The target is a thiamine pyrophosphate enzyme N-terminal TPP-binding domain-containing protein from a Thorarchaeota archaeon.

Target sequence: MNTTKFGVPGSLLKDHIGDADIPCTDEGEAMAMACGAWLAGKEPSVYMQNSGLGNCVDIITSLYKPYKIPLPKLLLSLRRKPEHHRFMGSITVKLLRLLEYPQGKVTIIEEK

Starting binder sequence: TLRERLEIIKKIVDDPDGGERLYILLTAQVRYFEILIDRLERAGDPDDADELAELREIYEELKEMRREYRAKHLN

Computed backbone of the complex, before any changes:
């Protein structure tokens, strides 16, 4: 078993992909743990709500990209409601592009 | 290889701009290795013996790197 799932708990991700193997307190921790899984020769996956991508900007731009560490598979739940999620929902794809996250490693699950 | 990946992590800890963030990163890596090693030990599969030996070596190096980083940069 060489796949490890890290995630901040969310009900809709649970319905699609089950519980995270290692639940994390925030999205930055999940990304840091995923780097450890990469170091151990595993293929990490990280699960979060789209609003959590903002908490990953620092580690992506300061750790993964400068040192050319492969980014983990990323599963995002995309929300356009309630209202406080609408702004981030509208720019999630643009933010992924700005971060140069590999498209083949991102799965977006849209919520209605 | 895992050893080649560890060399990348060693370069990261030499970064003068790391600060508390890098200690937090090393701590997450140490904790993941603890979890993985514990799971493989509990499973007891003899096919995991070589992997366990390699993971234990890297785990000890990560702990040392974290201790040295703390002593050098956070005191």
């Amino acid at each position: 078993m060489n796949t490890t799932k890290f995630g901040v708990p969310g009900s809709l991700l649970k319905d699609h992909i089950g519980d995270a193997d290692i639940p994390c307190t925030d999205e930055g921790e999940a990304m840091a743990m995923a780097c450890g899984a990469w170091l151990a020769g595993k293929e990490p996956s990280v699960y979060m709500q789209n609003s959590g991508l903002g908490n990953c900007v620092d580690i992506i731009t300061s750790l993964y990209k400068p040192y050319k560490i492969p980014l983990p598979k990323l599963l995002l739940s995309l929300r356009r409601k309630p209202e406080h999620h609408r702004f981030m929902g509208s720019i999630t794809v643009k933010l992924l592009r700005l971060l140069e996250y590999p498209q083949g490693k991102v799965t977006i699950i849209e919520e209605k | 290889t895992l050893r080649e990946r560890l060399e990348i992590i060693k370069k990261i800890v030499d970064d003068p701009d790391g600060g508390e963030r890098l200690y937090i990163l090393l701590t997450a890596q140490v904790r993941y290795f603890e979890i993985l090693i514990d799971r493989l030990e509990r499973a007891g599969d003899p096919d995991d013996a070589d992997e366990l030996a390699e993971l234990r070596e890297i785990y000890e190096e990560l702990k040392e790197m974290r201790r040295e980083y703390r002593a050098k940069h956070l005191n």

All structures and binding outcomes here are computed, not measured.

## Design 1

The binder receives four swaps: p.Leu2Asn, p.Ile12Val, p.Asp15Val and p.Tyr32His. In its first helix, Leu2 touches target Ala40, and Ile12 touches target Leu63 and Tyr67. Its loop residue Asp15 hydrogen-bonds to that tyrosine. In its second helix, Tyr32 hydrogen-bonds to target Thr4 and lies against Phe6, Ile22, Gly36 and Ala37.

With these swaps, the binder is predicted to grip far more loosely than the starting design. No reliable pose emerges, so the damage cannot be localized.

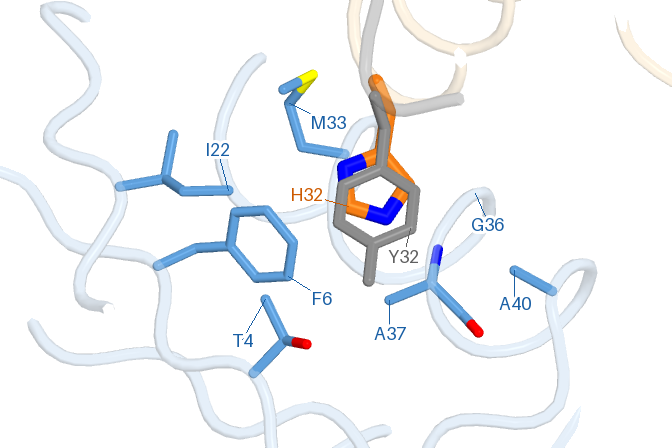
Swap p.Tyr32His (old side chain gray, new orange) near target Thr4, Phe6 and Ile22 (blue). These views use one predicted model apiece and draw its polar contacts as dashes; the text goes by what most predictions agree on, which may be fewer bonds.

## Design 2

The swaps are p.Arg5Thr, p.Ile9Val, p.Arg21Asn and p.Tyr32Phe. Binder Arg5 and Ile9 touch target Leu39, with Arg5 also resting on Trp38 and hydrogen-bonding to its backbone. Binder Arg21 forms a salt bridge with target Asp58 and a hydrogen bond with Ser62, while Tyr32 covers the target's Phe6 patch.

This is probably a much weaker binder than the starting design. Binder Thr5 loses target Trp38, and Asn21, short and uncharged, gives up the salt bridge. Both losses plausibly matter. Binder Phe32 keeps most of its packing but lacks the hydrogen-bonding hydroxyl.

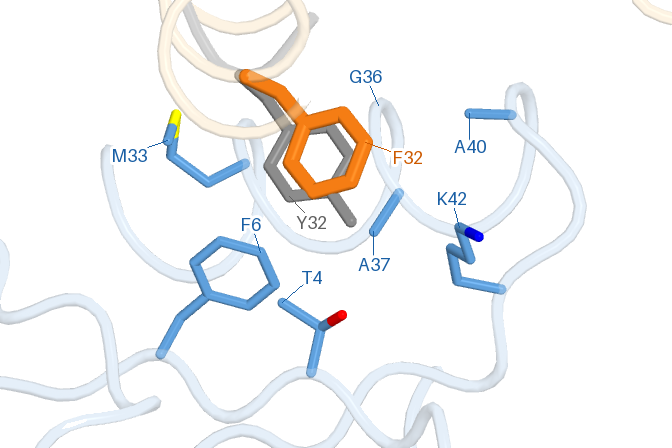
Swap p.Tyr32Phe near target Thr4, Phe6 and Ala37.

## Design 3

Here p.Leu2Phe and p.Asp15Phe replace the binder residues that touch target Ala40 and hydrogen-bond to target Tyr67, respectively.

The pair is predicted to be detrimental to binding relative to the starting design. Binder Phe2 leaves target Ala40 and only grazes Leu39, while Phe15 trades a hydrogen bond for packing on target Tyr67. A rigid ring may fit position 2 poorly.

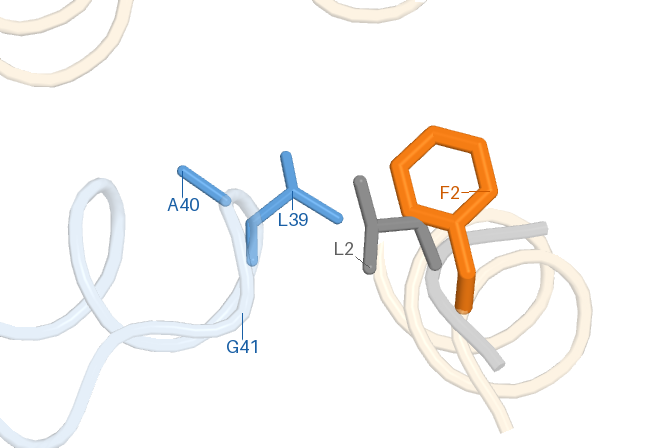
Swap p.Leu2Phe near target Leu39 and Ala40.

## Design 4

The swaps are p.Tyr32Asn and p.Leu62Ile. Binder Tyr32 spans the target's Phe6 patch, and Leu62, in the third helix, rests on target Leu39.

The modelled grip is far looser than the starting design's, with no dependable pose. Small, polar asparagine probably cannot cover that largely nonpolar patch, though isoleucine's different branching could also contribute.

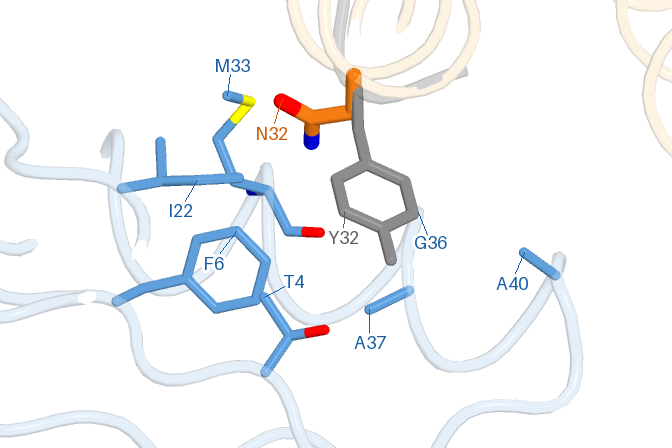
Swap p.Tyr32Asn, overlaid on the starting pose, near target Phe6, Ile22 and Ala37.

## Design 5

This design combines p.Leu2Met, p.Arg5Trp, p.Leu25Gly and p.Ala28Ile. Binder Leu2 and Arg5 meet the target's Trp38–Ala40 stretch. Binder Leu25 and Ala28 both touch target Ala32, and also reach Leu63 and Met33, respectively.

The result is probably a far weaker binder than the starting design, and its placement is uncertain. Glycine removes a side chain and tends to destabilize helices, making it a plausible suspect.

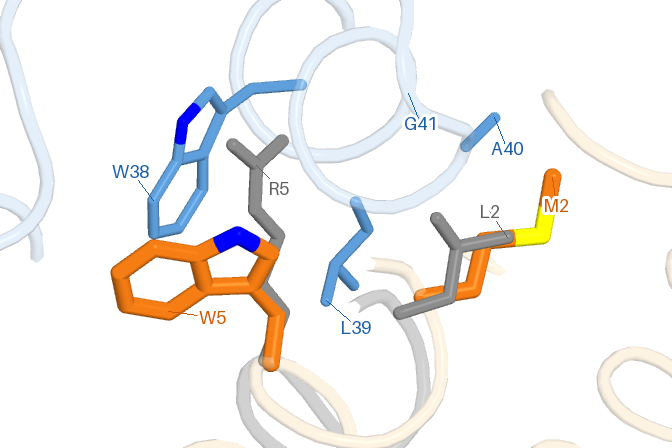
Swaps p.Arg5Trp and p.Leu2Met near target Trp38, Leu39 and Ala40.

## Design 6

Now p.Leu2Phe accompanies p.Leu55His. Both of these binder leucines touch target Ala40.

The swaps are predicted to harm binding compared with the starting design. Neither ring makes more than glancing contact with the target, suggesting that aliphatic side chains fit better around its Ala40.

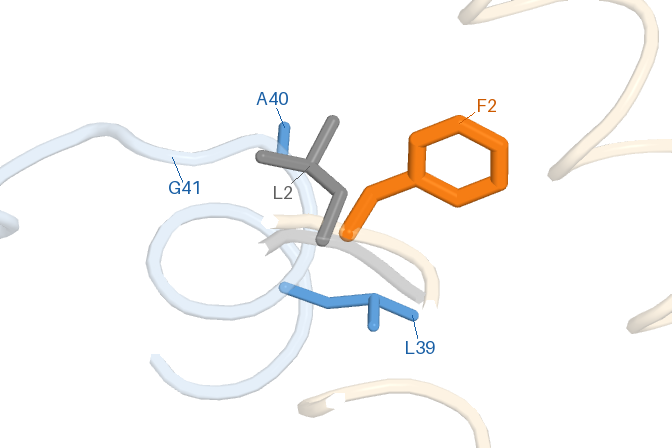
Swap p.Leu2Phe beside target Leu39, Ala40 and Gly41.

## Design 7

The swaps are p.Ile12Val and p.Ile24Asn. Binder Ile12 touches target Leu63 and Tyr67, whereas Ile24 has no lasting target contact.

This binder is expected to grip more tightly than the starting design, and becomes the best design so far. Its Val12 keeps both partners, Asn24 stays off the target, and Tyr32 loses its hydrogen bond to target Thr4. These contacts do not explain the gain, but p.Ile12Val alone evidently cannot account for design 1.

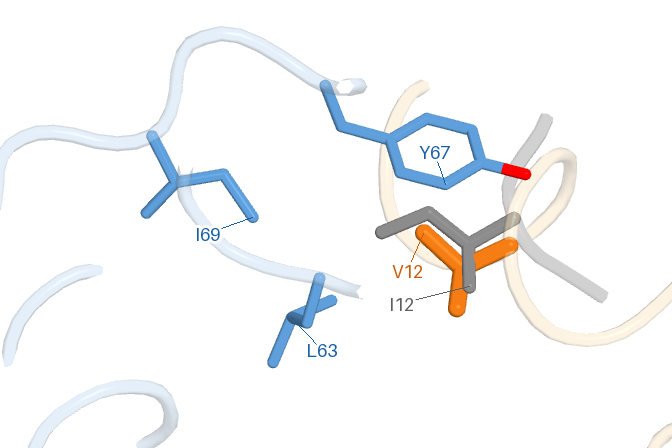
Swap p.Ile12Val near target Leu63 and Tyr67.

## Design 8

Next come p.Leu2Met and p.Gln29Ile. Binder Leu2 lies against target Ala40, and Gln29 against target Gly36.

This is probably a stronger binder than the best design so far, and both swaps carry forward. Each new residue keeps its predecessor's partner. Glycine leaves the target's helix surface exposed, and nonpolar isoleucine may cover it better than glutamine, although methionine could share the credit.

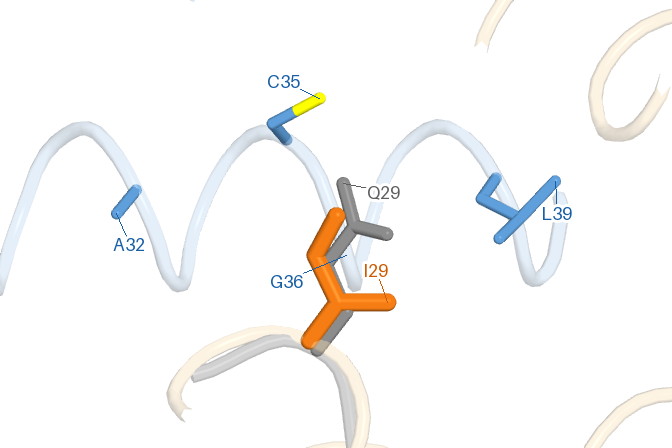
Swap p.Gln29Ile near target Cys35, Gly36 and Leu39.

## Design 9

The swaps are p.Arg5Phe, p.Val12Trp, p.Ala28Tyr and p.Tyr32Phe. In order, the old binder residues touch target Trp38 and Leu39, Leu63 and Tyr67, Ala32 and Met33, and the Phe6 patch.

Together they are predicted to be strongly detrimental against the best design so far. Binder Phe5 loses a backbone hydrogen bond, and Trp12 exchanges target Leu63 for Ile69. Binder Tyr28 and Phe32 gain partners, but so much new bulk may compromise the fit.

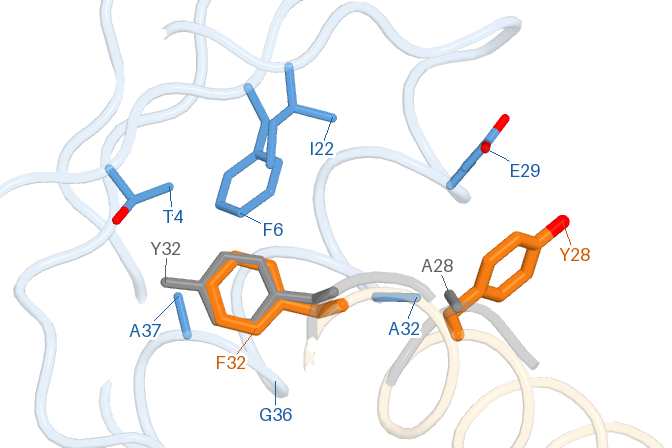
Swaps p.Tyr32Phe and p.Ala28Tyr near target Phe6, Glu29 and Ala32.

## Design 10

This design carries p.Val12Phe, p.Ile29Glu, p.Arg31Lys and p.Phe33Leu. Binder Val12 touches target Leu63 and Tyr67. Binder Ile29 covers target Gly36, Arg31 meets target Met33, and Phe33 rests on target Leu39 and Ala40.

The predicted grip is much looser than that of the best design so far, despite a new salt bridge from binder Lys31 to target Glu29. Binder Glu29 puts charge against target Gly36, and Leu33 scarcely reaches the target. Either could outweigh the new ion pair.

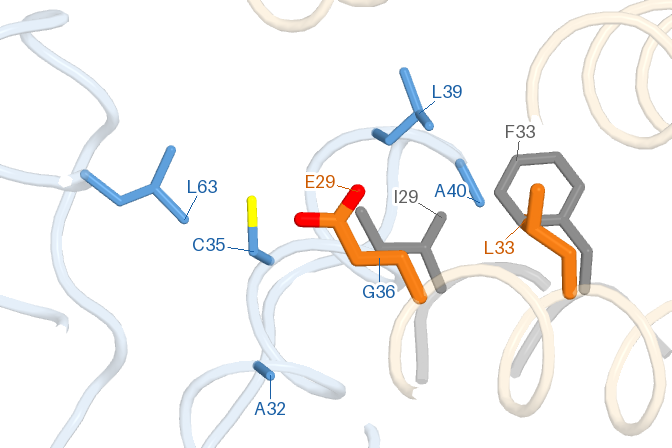
Swaps p.Ile29Glu and p.Phe33Leu near target Gly36, Leu39 and Ala40.

## Design 11

The swaps are p.Leu6Ile, p.Ile8Arg, p.Lys11Glu and p.Arg39Glu. Binder Leu6 and Lys11 brush target Leu39 and Tyr67, respectively. Binder Ile8 touches target Trp38 and Ile69, and Arg39 hydrogen-bonds to the backbone of target Asp21.

This is probably a weaker binder than the best design so far. Its Arg8 reaches the backbone of target Lys68 but leaves Ile69, and its Glu39 loses the hydrogen bond. Charge at position 8 may suit its hydrophobic surroundings poorly.

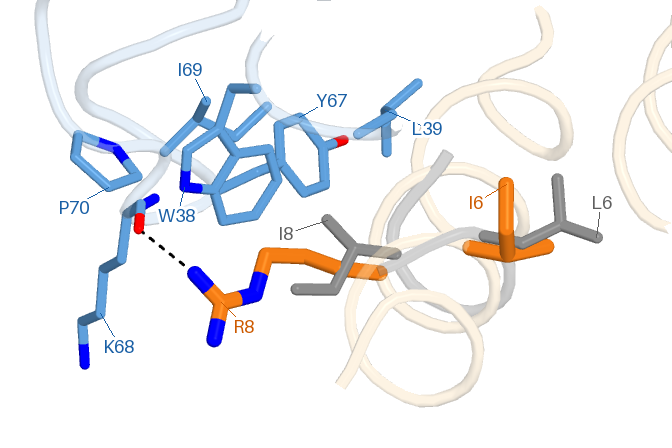
Swaps p.Ile8Arg and p.Leu6Ile near target Trp38, Leu39 and Lys68.

## Design 12

Here the swaps are p.Leu25Ala and p.Ala28Gln. Binder Leu25 touches target Ala32 and Leu63, and Ala28 touches target Ala32 and Met33.

The pair is predicted to be neutral, so the best design so far stands. Binder Ala25 nearly loses contact, while Gln28 additionally reaches target Glu29. The effects may cancel, or both may be small.

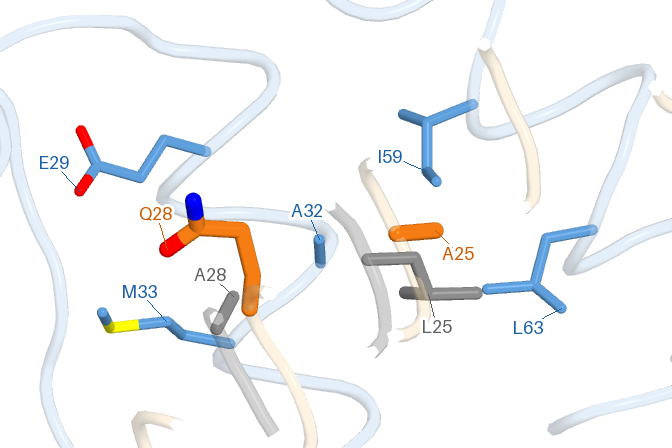
Swaps p.Ala28Gln and p.Leu25Ala near target Glu29, Ala32 and Leu63.

## Design 13

This design combines p.Met2Pro, p.Leu6Ile, p.Val12Ile and p.Arg66Leu. Binder Met2 touches target Ala40, Leu6 grazes target Leu39, and Val12 meets target Leu63 and Tyr67. Binder Arg66 makes no persistent target contact.

The binder is expected to hold far more loosely than the best design so far. Its Pro2 loses target Ala40, while its Ile12 keeps both partners. That loss may contribute, though the contacts hardly explain so large a drop.

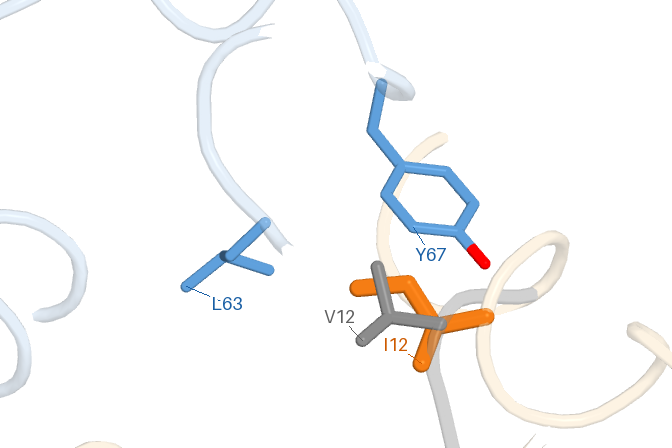
Swap p.Val12Ile near target Leu63 and Tyr67.

## Design 14

The swaps are p.Ile8Val and p.Ala28His. Binder Ile8 rests on target Trp38 and Ile69, and Ala28 on target Ala32 and Met33.

This binder is probably about as strong as the best design so far, which stays in place. Both positions retain their partners, and binder His28 adds target Glu29. Position 28 apparently has room for some larger polar residues.

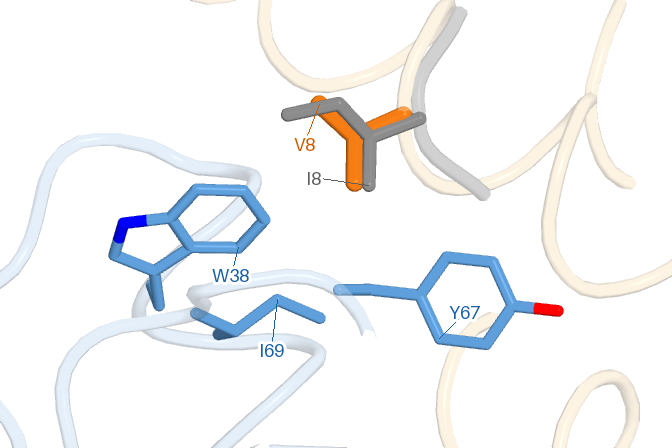
Swap p.Ile8Val near target Trp38 and Ile69.

## Design 15

The swaps are p.Arg5Tyr, p.Val12Tyr, p.Arg39Ala and p.His73Tyr. Binder Arg5 touches target Trp38 and Leu39, and Val12 touches target Leu63 and Tyr67. Binder Arg5 and Arg39 hydrogen-bond to the backbone of target Trp38 and Asp21, respectively, while His73 has no stable contact.

The set is predicted to benefit binding, giving a new best design so far. Binder Tyr12 keeps both partners and adds a hydrogen bond to target Ser62, which phenylalanine cannot make. Binder Tyr5 preserves its packing, although both arginine hydrogen bonds disappear. The hydroxyl at position 12 is an attractive explanation, but no swap is isolated.

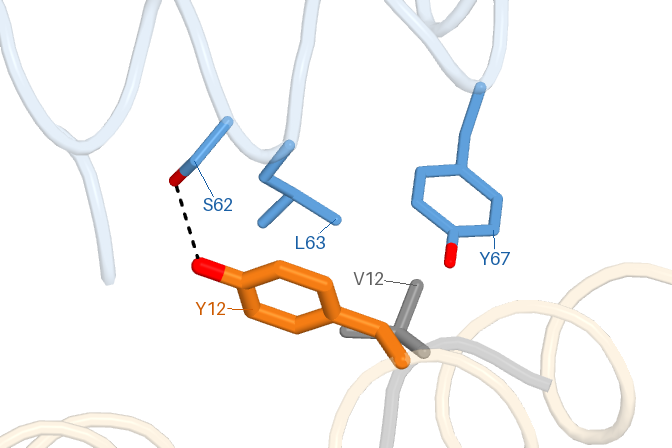
Swap p.Val12Tyr near target Ser62, Leu63 and Tyr67.

## Design 16

This design carries p.Tyr5Ile, p.Ala28Met, p.Arg31Met and p.Leu62Ile. Binder Tyr5 and Leu62 touch target Leu39, with Tyr5 also on Trp38. Binder Ala28 and Arg31 meet target Ala32 and Met33, respectively.

The computed grip is far looser than that of the best design so far, and no convincing pose forms. Sharing p.Leu62Ile with design 4 casts suspicion on that swap without establishing blame.

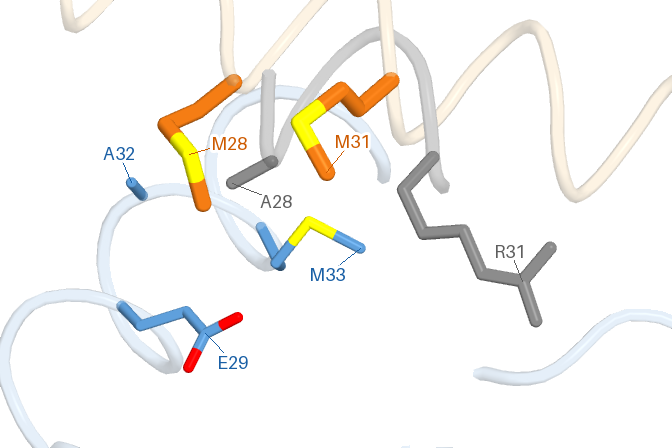
Swaps p.Ala28Met and p.Arg31Met near target Glu29, Ala32 and Met33.

## What the predictions favor

Design 15, which inherits from designs 7 and 8, is best overall. It has a confidently modelled interface and is predicted to bind far better than the start.

Final binder sequence: TMREYLEIIKKYVDDPDGGERLYNLLTAIVRYFEILIDALERAGDPDDADELAELREIYEELKEMRREYRAKYLN

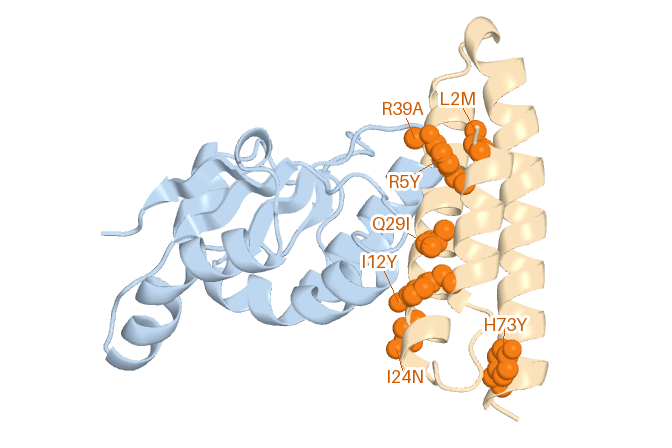
The whole final complex, with the target pale blue, the binder pale orange and side chains that differ from the start as orange spheres.

The predictions favor mostly nonpolar coverage of the target's Ala32–Ala40 helix. The binder supplies Ile29 over target Gly36, Tyr5 against target Trp38, and Met2, Phe33, Leu55 and Leu62 around target Leu39 and Ala40. Binder Tyr32 covers the Phe6 and Ile22 patch of the target, and every design replacing it fares far worse, though always with other swaps.

On the target's neighboring helix, the models favor binder Tyr12, which packs against target Leu63 and hydrogen-bonds to Ser62. The salt bridges from binder Arg21 to target Asp58 and from binder Glu51 to target Lys42 persist. Binder positions 8, 25 and 28 tolerate some variation.

Because swaps always come in groups, the warnings are tentative. The predictions argue against phenylalanine or proline at binder position 2, charge at 8 or 29, glycine at 25, smaller residues at 21, 32 or 33, and isoleucine at 62.